# Design review: a minibinder against a NIPSNAP domain protein

## The starting design and its site

The starting design was an 84-residue minibinder that laid several strands and loops against a largely helical patch of its target, a NIPSNAP domain-containing protein from Burkholderiales. Every structure and every verdict on binding here came from prediction, not from measurement.

Target sequence: MIYELKKYISHPGKSDALRERFMKVTLPIFKRLGMQVLVVVQFHDKASTLSYVLAFRDEDERTASWLAFGNDPEWQKAKSESETNGPLLAEQTSERIDWLLTQNT

Starting binder: MEVKARLKKIRKRVVLVTIKYNGKTLKLGLTSTFKKEGKKVKAIAKGVNVKIIVEVPDKILSKDGLSWDFTFEPNKEIEKKLNQ

The two are predicted to dock like this:
């Protein structure tokens, strides 16, 4: 299993738009592509920061999944329409992590 | 031109297509459908400005992670990426 921690940092004033797009568009597309999201959080004292953890079976699944998401016409349309006044994300990071609390299934 | 590629079934709707050309490797993650046509299966892999259709053995559907090697003529978008 590969666990990946994603962190999205929105531009000032765009945190609500980022959260809404993520919850209403991004997550449903992840589900359609079979991408497993374990947790989604927003920082309590820094609402510009949204973070989530994905699980992949191996590196080929991780690579193919992210490429399929980026190449998804539904996603590209939603991103384009939601960013007519500029991008929502100022920064993003990706870290491979170990999932130490074994498990809640 | 024709290029050598490998299709790997990742999940029900996702494939990884790996293309090797002139010492370069290009990976495409694509949404796929599989249409059974008799004893053969037509894999239709799509993304923005990309469509790859390949006939594969039906065995590729038996589990995730199975692969099939093929050749195809890349479109302009794939050809541009291979020549960068």
């Amino acid at each position: 299993m590969i666990y990946e921690l994603k962190k999205y940092i929105s531009h000032p004033g765009k945190s609500d738009a980022l959260r809404e797009r993520f919850m209403k568009v991004t997550l449903p597309i992840f589900k359609r592509l079979g991408m497993q999201v374990l947790v989604v959080v927003q920082f309590h004292d820094k609402a510009s920061t949204l973070s989530y953890v994905l699980a992949f079976r191996d590196e080929d699944e991780r690579t193919a999944s992210w490429l399929a998401f980026g190449n998804d016409p539904e996603w590209q349309k939603a991103k384009s329409e939601s960013e007519t006044n500029g991008p929502l994300l100022a920064e993003q990071t990706s870290e491979r992590i170990d999932w130490l609390l074994t498990q809640n299934t | 031109m024709e290029v050598k590629a490998r299709l790997k079934k990742i999940r029900k709707r996702v494939v990884l297509v790996t293309i090797k050309y002139n010492g370069k490797t290009l990976k495409l993650g694509l949404t796929s459908t599989f249409k059974k046509e008799g004893k053969k299966v037509k894999a239709i892999a799509k993304g923005v400005n990309v469509k790859i259709i390949v006939e594969v053995p039906d065995k590729i559907l038996s589990k995730d992670g199975l692969s099939w090697d093929f050749t195809f003529e890349p479109n302009k978008e794939i050809e541009k990426k291979l020549n960068q």

At the charged end of the site, binder Lys8 formed a salt bridge with target Asp60, and binder Asp64 with target Arg57. Binder Arg11 paired with target Glu61, while binder Ile10 rested on target Asp60, Glu61 and Ala64 and hydrogen-bonded through its backbone to target Arg57.

In the middle, binder Val14 and Leu16 together covered target Leu33, Asp60, Ala64 and Ala68. Further along, backbone hydrogen bonds joined binder Gly29 to target Ala68 and binder Val48 to target Asn71. All mutations were made in the binder, each round building on the running best.

## Around target Leu33 and Arg57

Round 1 introduced Arg11→Asn + Thr31→Ala, and predicted affinity increased. On the binder's first strand, Arg11 had bridged to target Glu61 and hydrogen-bonded to the backbone of target Gly34, but it also lay near the positive charge of target Arg57. The shorter, neutral asparagine only grazed these residues. Position 31, on the third strand, remained marginal, and binder Arg13 gained contact with target Leu33. Relief of charge repulsion may have outweighed the lost bonds, though neither mutation was tested alone. Both were carried forward.

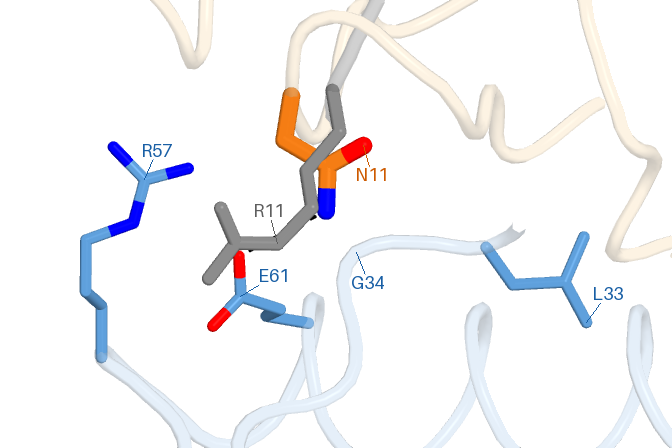
Arg11→Asn beside target Leu33, Gly34, Arg57 and Glu61, with the old side chain in gray, the new one in orange and target residues in blue. Only one of the repeated predictions is pictured each time, with dashes for its possible hydrogen bonds; the discussion ignores those that don't recur across predictions.

Round 2, Arg13→Asn, left predicted affinity about the same. Arginine in this binder loop had leaned on target Leu33. Asparagine kept that contact and also touched target Arg32, hydrogen-bonding to its backbone. A surface hydrogen bond often just replaces one with water, which could explain the lack of gain. The running best kept arginine.

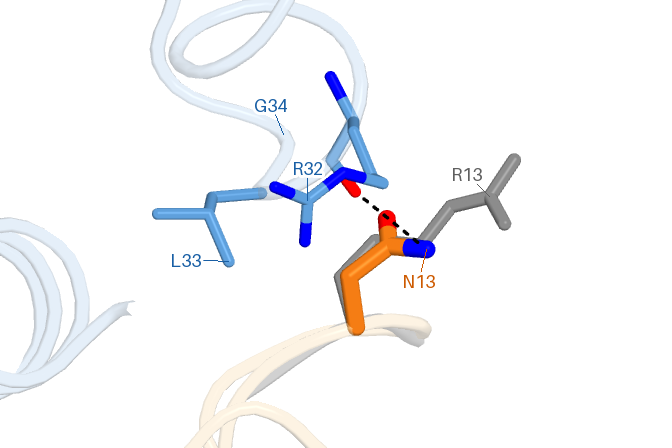
Arg13→Asn with target Arg32, Leu33 and Gly34.

In round 3, Asp64→Lys was computed to be unfavorable. The aspartate, in a binder loop, had formed a salt bridge with target Arg57. Lysine still lay against that arginine, but now set one positive charge beside another. Trading attraction for repulsion was the likely cost, and aspartate stayed.

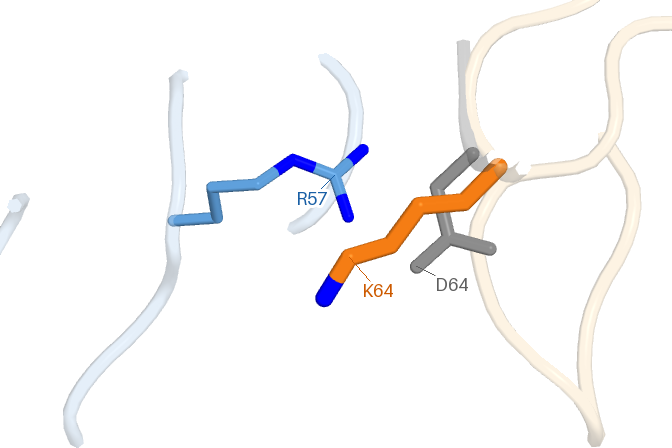
Asp64→Lys next to target Arg57.

## The binder's sheet and its adjoining loops

With Thr33→Asp + Val56→Leu in round 4, the modelled interaction got weaker. These positions, on the binder's third and fifth strands, had no consistent contact with the target before or after, so contacts did not explain the result. An effect on the binder's own fold was possible, since aspartate tends to suit strands poorly. The pair was dropped.

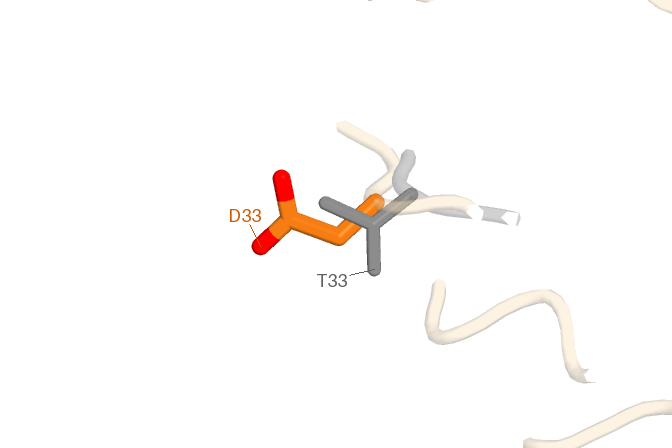
Thr33→Asp, with no target residue near enough to be drawn.

Round 5 tried Leu28→Val + Gly29→Leu, which was predicted to destabilize the complex severely. On the third strand, Leu28 had only brushed target Leu67, whereas the backbone of Gly29 hydrogen-bonded to target Ala68 and, in the running best, to target Asn71. The variant could not be placed reliably on the target. Having no side chain, glycine may have let the strand approach the helix more closely than leucine could, although the pair left the cause open. Neither mutation was kept.

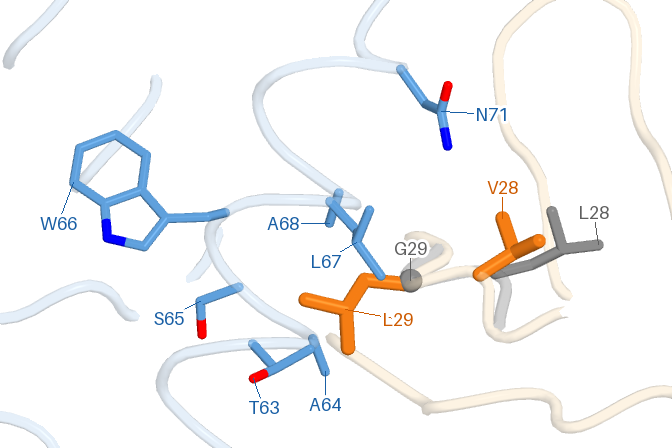
Leu28→Val + Gly29→Leu overlaid on the earlier design's pose, with target Thr63 through Ala68 and Asn71.

Predicted affinity decreased sharply in round 6, with Asn11→Arg + Val48→Lys. In its loop, binder Val48 had bonded to the backbone of target Asn71 and nestled against target Pro73 and Gln76, while binder Asn11 had made only faint contacts. No dependable binding geometry emerged for the variant, which was discarded. Arginine may have brought back the repulsion with target Arg57, and a long, charged lysine may have fitted poorly beside the proline, but the effects could not be separated.

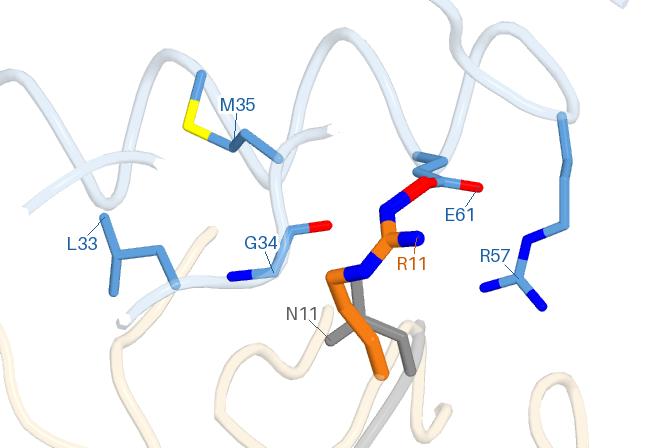
Asn11→Arg with target Leu33, Gly34, Met35, Arg57 and Glu61.

Gly47→Ala + Asp64→His, in round 7, was expected to reduce affinity. Histidine stayed against target Arg57 without forming the salt bridge. Alanine, on the fourth strand, made fuller contact with target Asn71 than glycine had, while binder Gly29 lost its hydrogen bond to that residue. Binder Asn11 gained a bond to the backbone of target Leu33. Losing the negative charge was a plausible cause, in line with round 3, though alanine may have contributed. The running best stood.

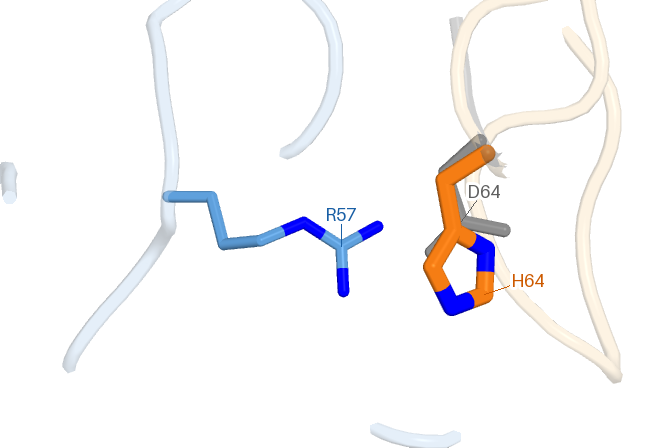
Asp64→His next to target Arg57.

Round 8 paired Lys8→Arg + Gly29→Ala and was computed to be highly unfavorable. Lys8, on the first strand, had supplied the salt bridge to target Asp60, and Gly29 the backbone bonds to target Ala68 and Asn71. The variant's position was too uncertain to assign new contacts. Because arginine preserved the charge, suspicion fell on crowding by alanine's methyl group, but this remained an inference. Both mutations were set aside.

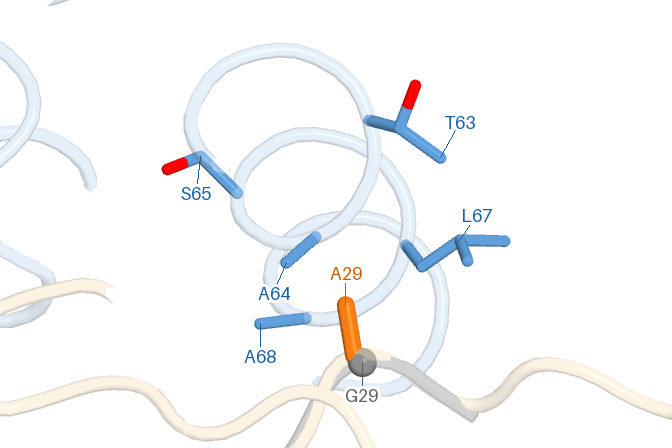
Gly29→Ala overlaid on the earlier design's pose, with target Thr63, Ala64, Ser65, Leu67 and Ala68.

In round 9, Arg13→Ile + Gly47→Phe weakened the modelled interaction. Isoleucine maintained the contact with target Leu33, but phenylalanine found no lasting partner where glycine had skimmed target Asn71 and Pro73. Binder Gly29 and Val48 lost their hydrogen bonds to target Asn71, and Val48 also left target Pro73, although binder Asn11 gained a bond to the backbone of target Leu33. The bulky ring may have shifted this edge of the binder. The pair was not adopted.

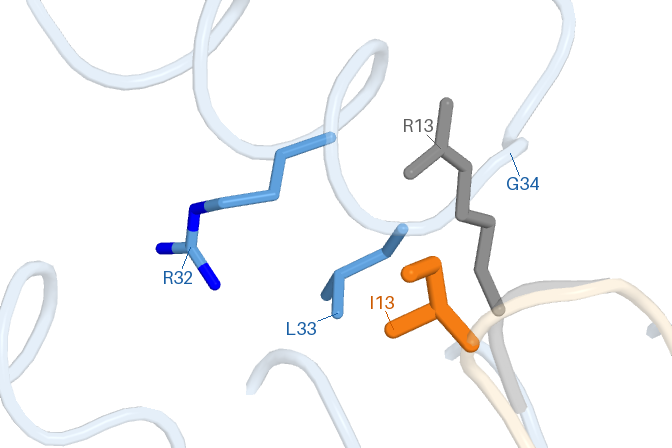
Arg13→Ile with target Arg32, Leu33 and Gly34.

Round 10, Lys27→Arg + Leu28→Met, made no appreciable difference to predicted affinity. Both original third-strand residues had lightly touched target Leu67. Afterward, arginine grazed target Thr63 and Leu67, and methionine made no regular contact. Conservative changes seemed to be tolerated at this fringe, and the running best was unchanged.

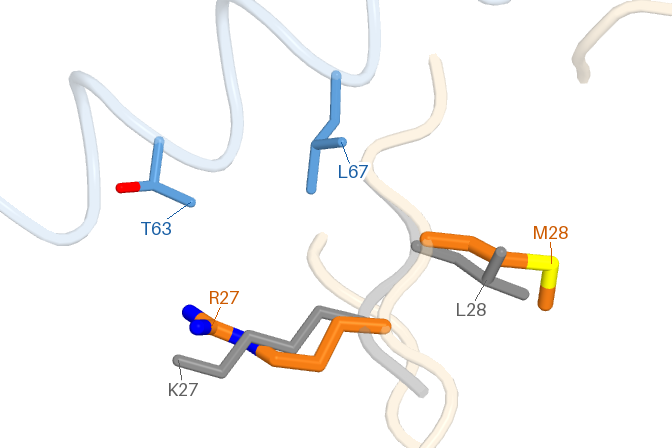
Lys27→Arg + Leu28→Met near target Thr63 and Leu67.

## The nonpolar patch and the binder's outlying positions

Val14→Asp + Lys81→Gln, in round 11, was expected to reduce affinity greatly. Val14, on the second strand, had covered the nonpolar side chains of target Leu33, Ala64 and Ala68, whereas Lys81, in the binder's second helix, had no sustained target contact. The variant lacked a well-defined bound arrangement and was rejected. Burying a carboxylate without a polar partner is costly, making aspartate the likelier cause, though it was not tested alone.

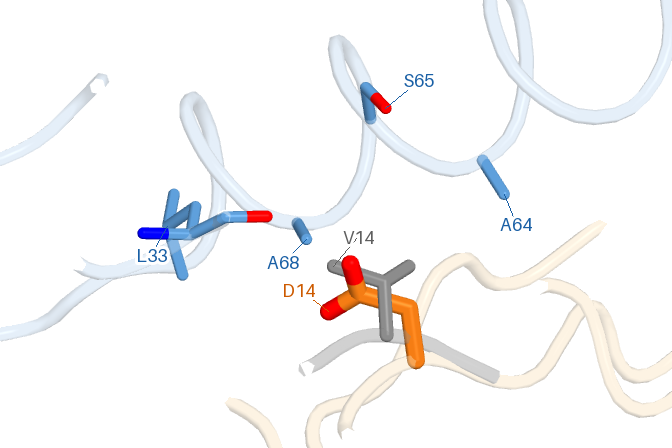
Val14→Asp with target Leu33, Ala64, Ser65 and Ala68.

Round 12 made the single mutation Asn22→Lys, which was computed to be roughly neutral. Neither side chain in this binder loop engaged the target, so the added charge presumably had little to act on. It was not carried forward.

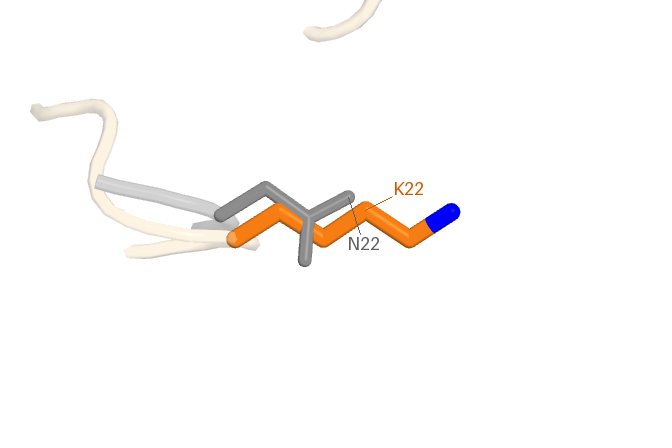
Asn22→Lys, with no target residue within drawing distance.

After Lys46→Gln in round 13, the modelled interaction was about as strong as before. This fourth-strand position had no persistent target contact with either residue, suggesting that its charge mattered little to the interface. Lysine remained.

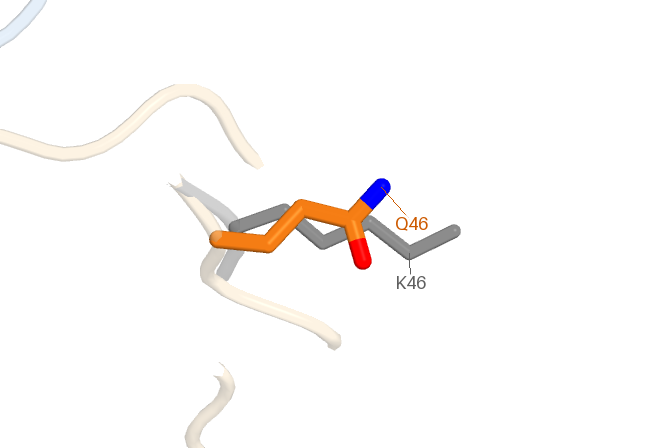
Lys46→Gln, with no target residue close enough to show.

## Near target Asn71 and Pro73

In round 14, Val48→Ala was predicted to stabilize the complex. Alanine preserved the loop's backbone hydrogen bond with target Asn71 and still touched target Pro73, but gave up valine's packing against target Asn71 and Gln76. Contacts alone did not account for the gain. A small, unbranched side chain may have let the loop settle with less strain. This variant became the running best.

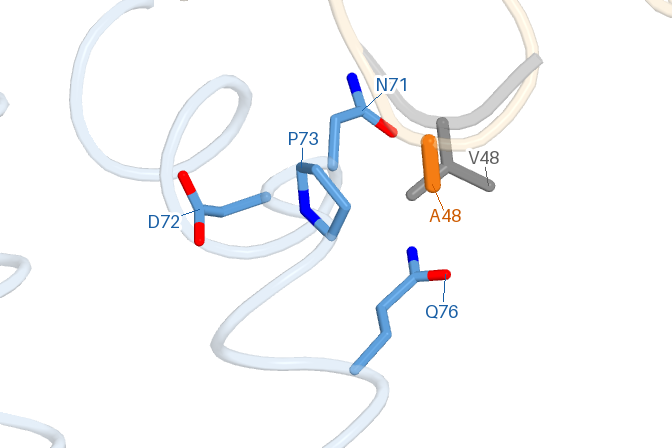
Val48→Ala with target Asn71, Asp72, Pro73 and Gln76.

Round 15 brought Gly29→Gln + Leu30→Ile, and the modelled interaction got much weaker. Leu30, on the third strand, had been only in glancing contact with target Ala68 and Asn71, the residues to which binder Gly29 was hydrogen-bonded. No trustworthy placement was found for the variant, and it was dropped. As in rounds 5 and 8, the result fitted a lack of room at position 29, again with an accompanying mutation clouding the cause.

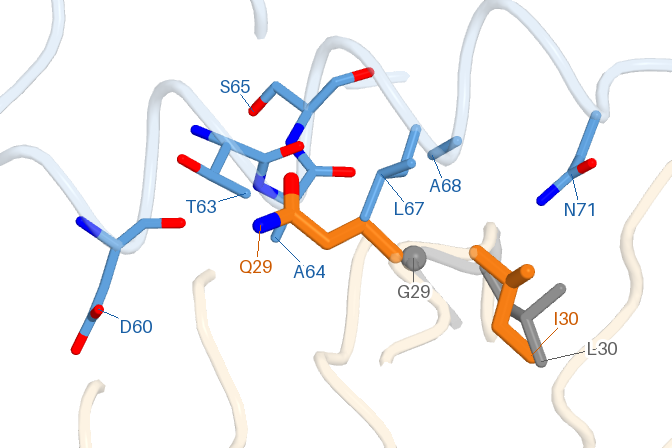
Gly29→Gln + Leu30→Ile overlaid on the earlier design's pose, with target residues including Ala64, Leu67, Ala68 and Asn71.

## The helix face around target Ala64 and Ala68

Arg13→Asn + Val14→Leu, in round 16, was expected to enhance affinity. In the running best, Arg13 had spread over target Arg32, Leu33 and Gly34, of which asparagine retained only Leu33. Leucine at position 14 lay on target Ala64 and Ser65, where valine had covered Leu33, Ala64 and Ala68.

The surroundings adjusted too. Binder Asn11 exchanged a hydrogen bond it had by then formed with target Glu61 for one to the backbone of target Leu33, and binder Leu16 regained contact with target Asp60. Binder Gly29 lost its bond to target Asn71, and binder Ala48 its contact with target Pro73. Since Arg13→Asn alone had been neutral in round 2, leucine's longer reach along the helix was the likelier benefit, though that earlier test used a different background. Both mutations were carried forward.

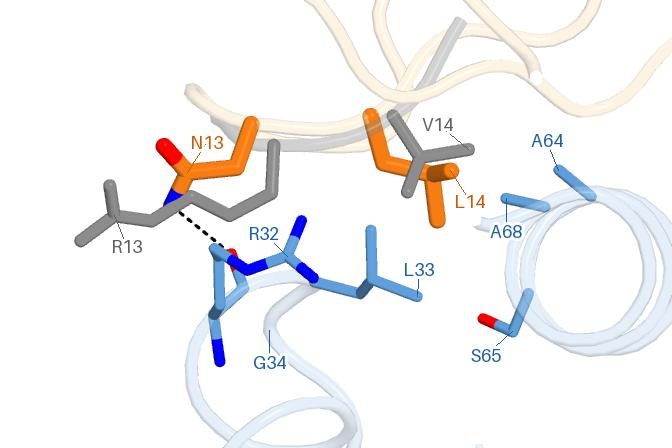
Arg13→Asn + Val14→Leu with target Arg32, Leu33, Gly34, Ala64, Ser65 and Ala68.

Round 17 tested Gly29→Ile alone, and predicted affinity decreased steeply. Glycine had joined the third strand to target Ala68, backbone to backbone, and with isoleucine the binder had no clear resting place on the target. Here the loss could be assigned to position 29, supporting the inference that a side chain obstructed close approach to the helix. Glycine was retained.

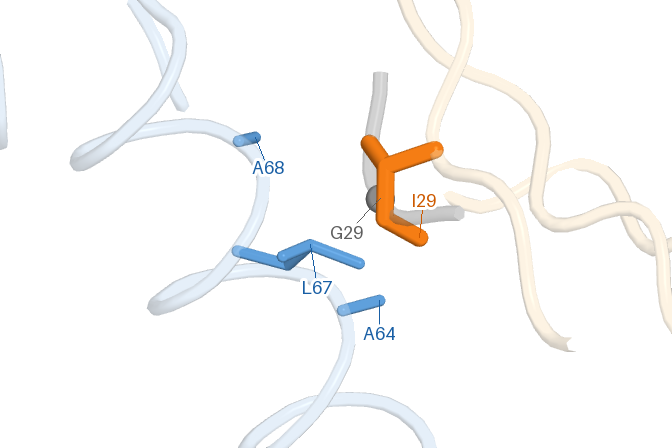
Gly29→Ile with target Ala64, Leu67 and Ala68.

In round 18, Leu14→Met + Asp64→Tyr was computed to be strongly unfavorable. Methionine kept leucine's contacts and also reached target Leu33 and Ala68, but binder Leu16 came away from target Asp60. Tyrosine lay against target Arg57 with no salt bridge. The missing charge fitted the other results at position 64, although methionine might have added to the loss despite its wider contact. Neither mutation was kept.

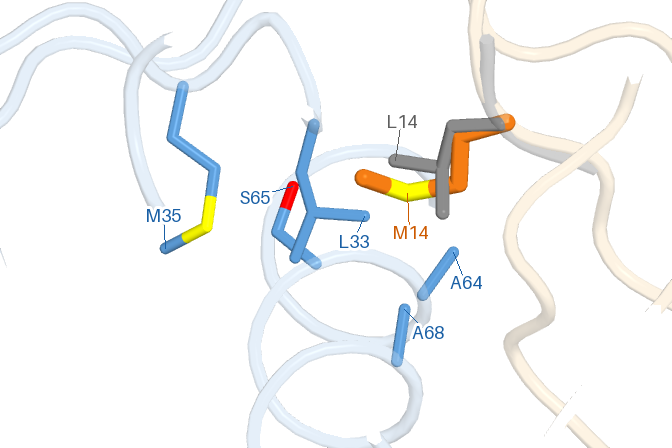
Leu14→Met with target Leu33, Met35, Ala64, Ser65 and Ala68.

## The interface as a whole

The best design overall came from round 16 and carried Arg11→Asn + Arg13→Asn + Val14→Leu + Thr31→Ala + Val48→Ala. Its predicted affinity was far higher than that of the starting design, and its interface was modelled with confidence.

Final binder: MEVKARLKKINKNLVLVTIKYNGKTLKLGLASTFKKEGKKVKAIAKGANVKIIVEVPDKILSKDGLSWDFTFEPNKEIEKKLNQ

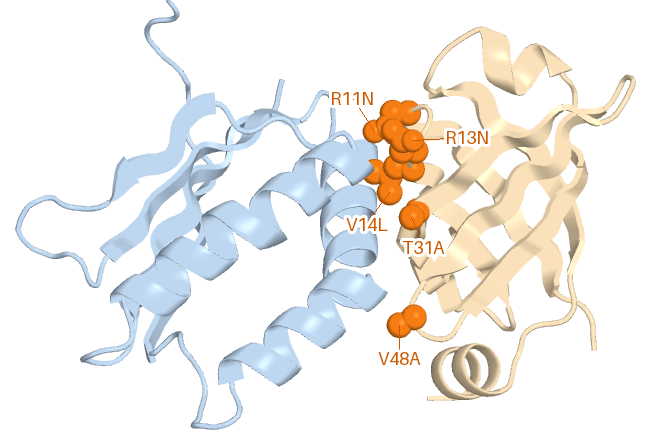
The whole final complex, with the target in pale blue, the binder in pale orange and the side chains that differ from the start as orange spheres.

The predictions favored a binder whose backbone came close to the target's, with Gly29 bonding to target Ala68 and a small residue at binder position 48, alanine over valine, bonding to target Asn71. Every variant that replaced Gly29 was computed to be far worse. Those replacing binder Gly47 also lost ground, though always alongside another mutation.

Along the target helix, the favored design used aliphatic side chains at binder positions 10, 14 and 16, all meeting target Ala64. At the charged end, it matched binder Asp64 to target Arg57 and binder Lys8 to target Asp60, with neutral asparagines at binder positions 11 and 13 beside target Leu33. Ile10 and Leu16 were never varied, and Lys8 never alone, so their importance rested mainly on modelled contacts.

The predictions argued against any side chain at binder position 29 and against losing the negative charge at 64. More tentatively, they disfavored a charge at 14 and long, positive residues at 11 and 48. Close backbone approach, nonpolar cover on the helix and complementary charges appeared to count for more than simply adding contacts.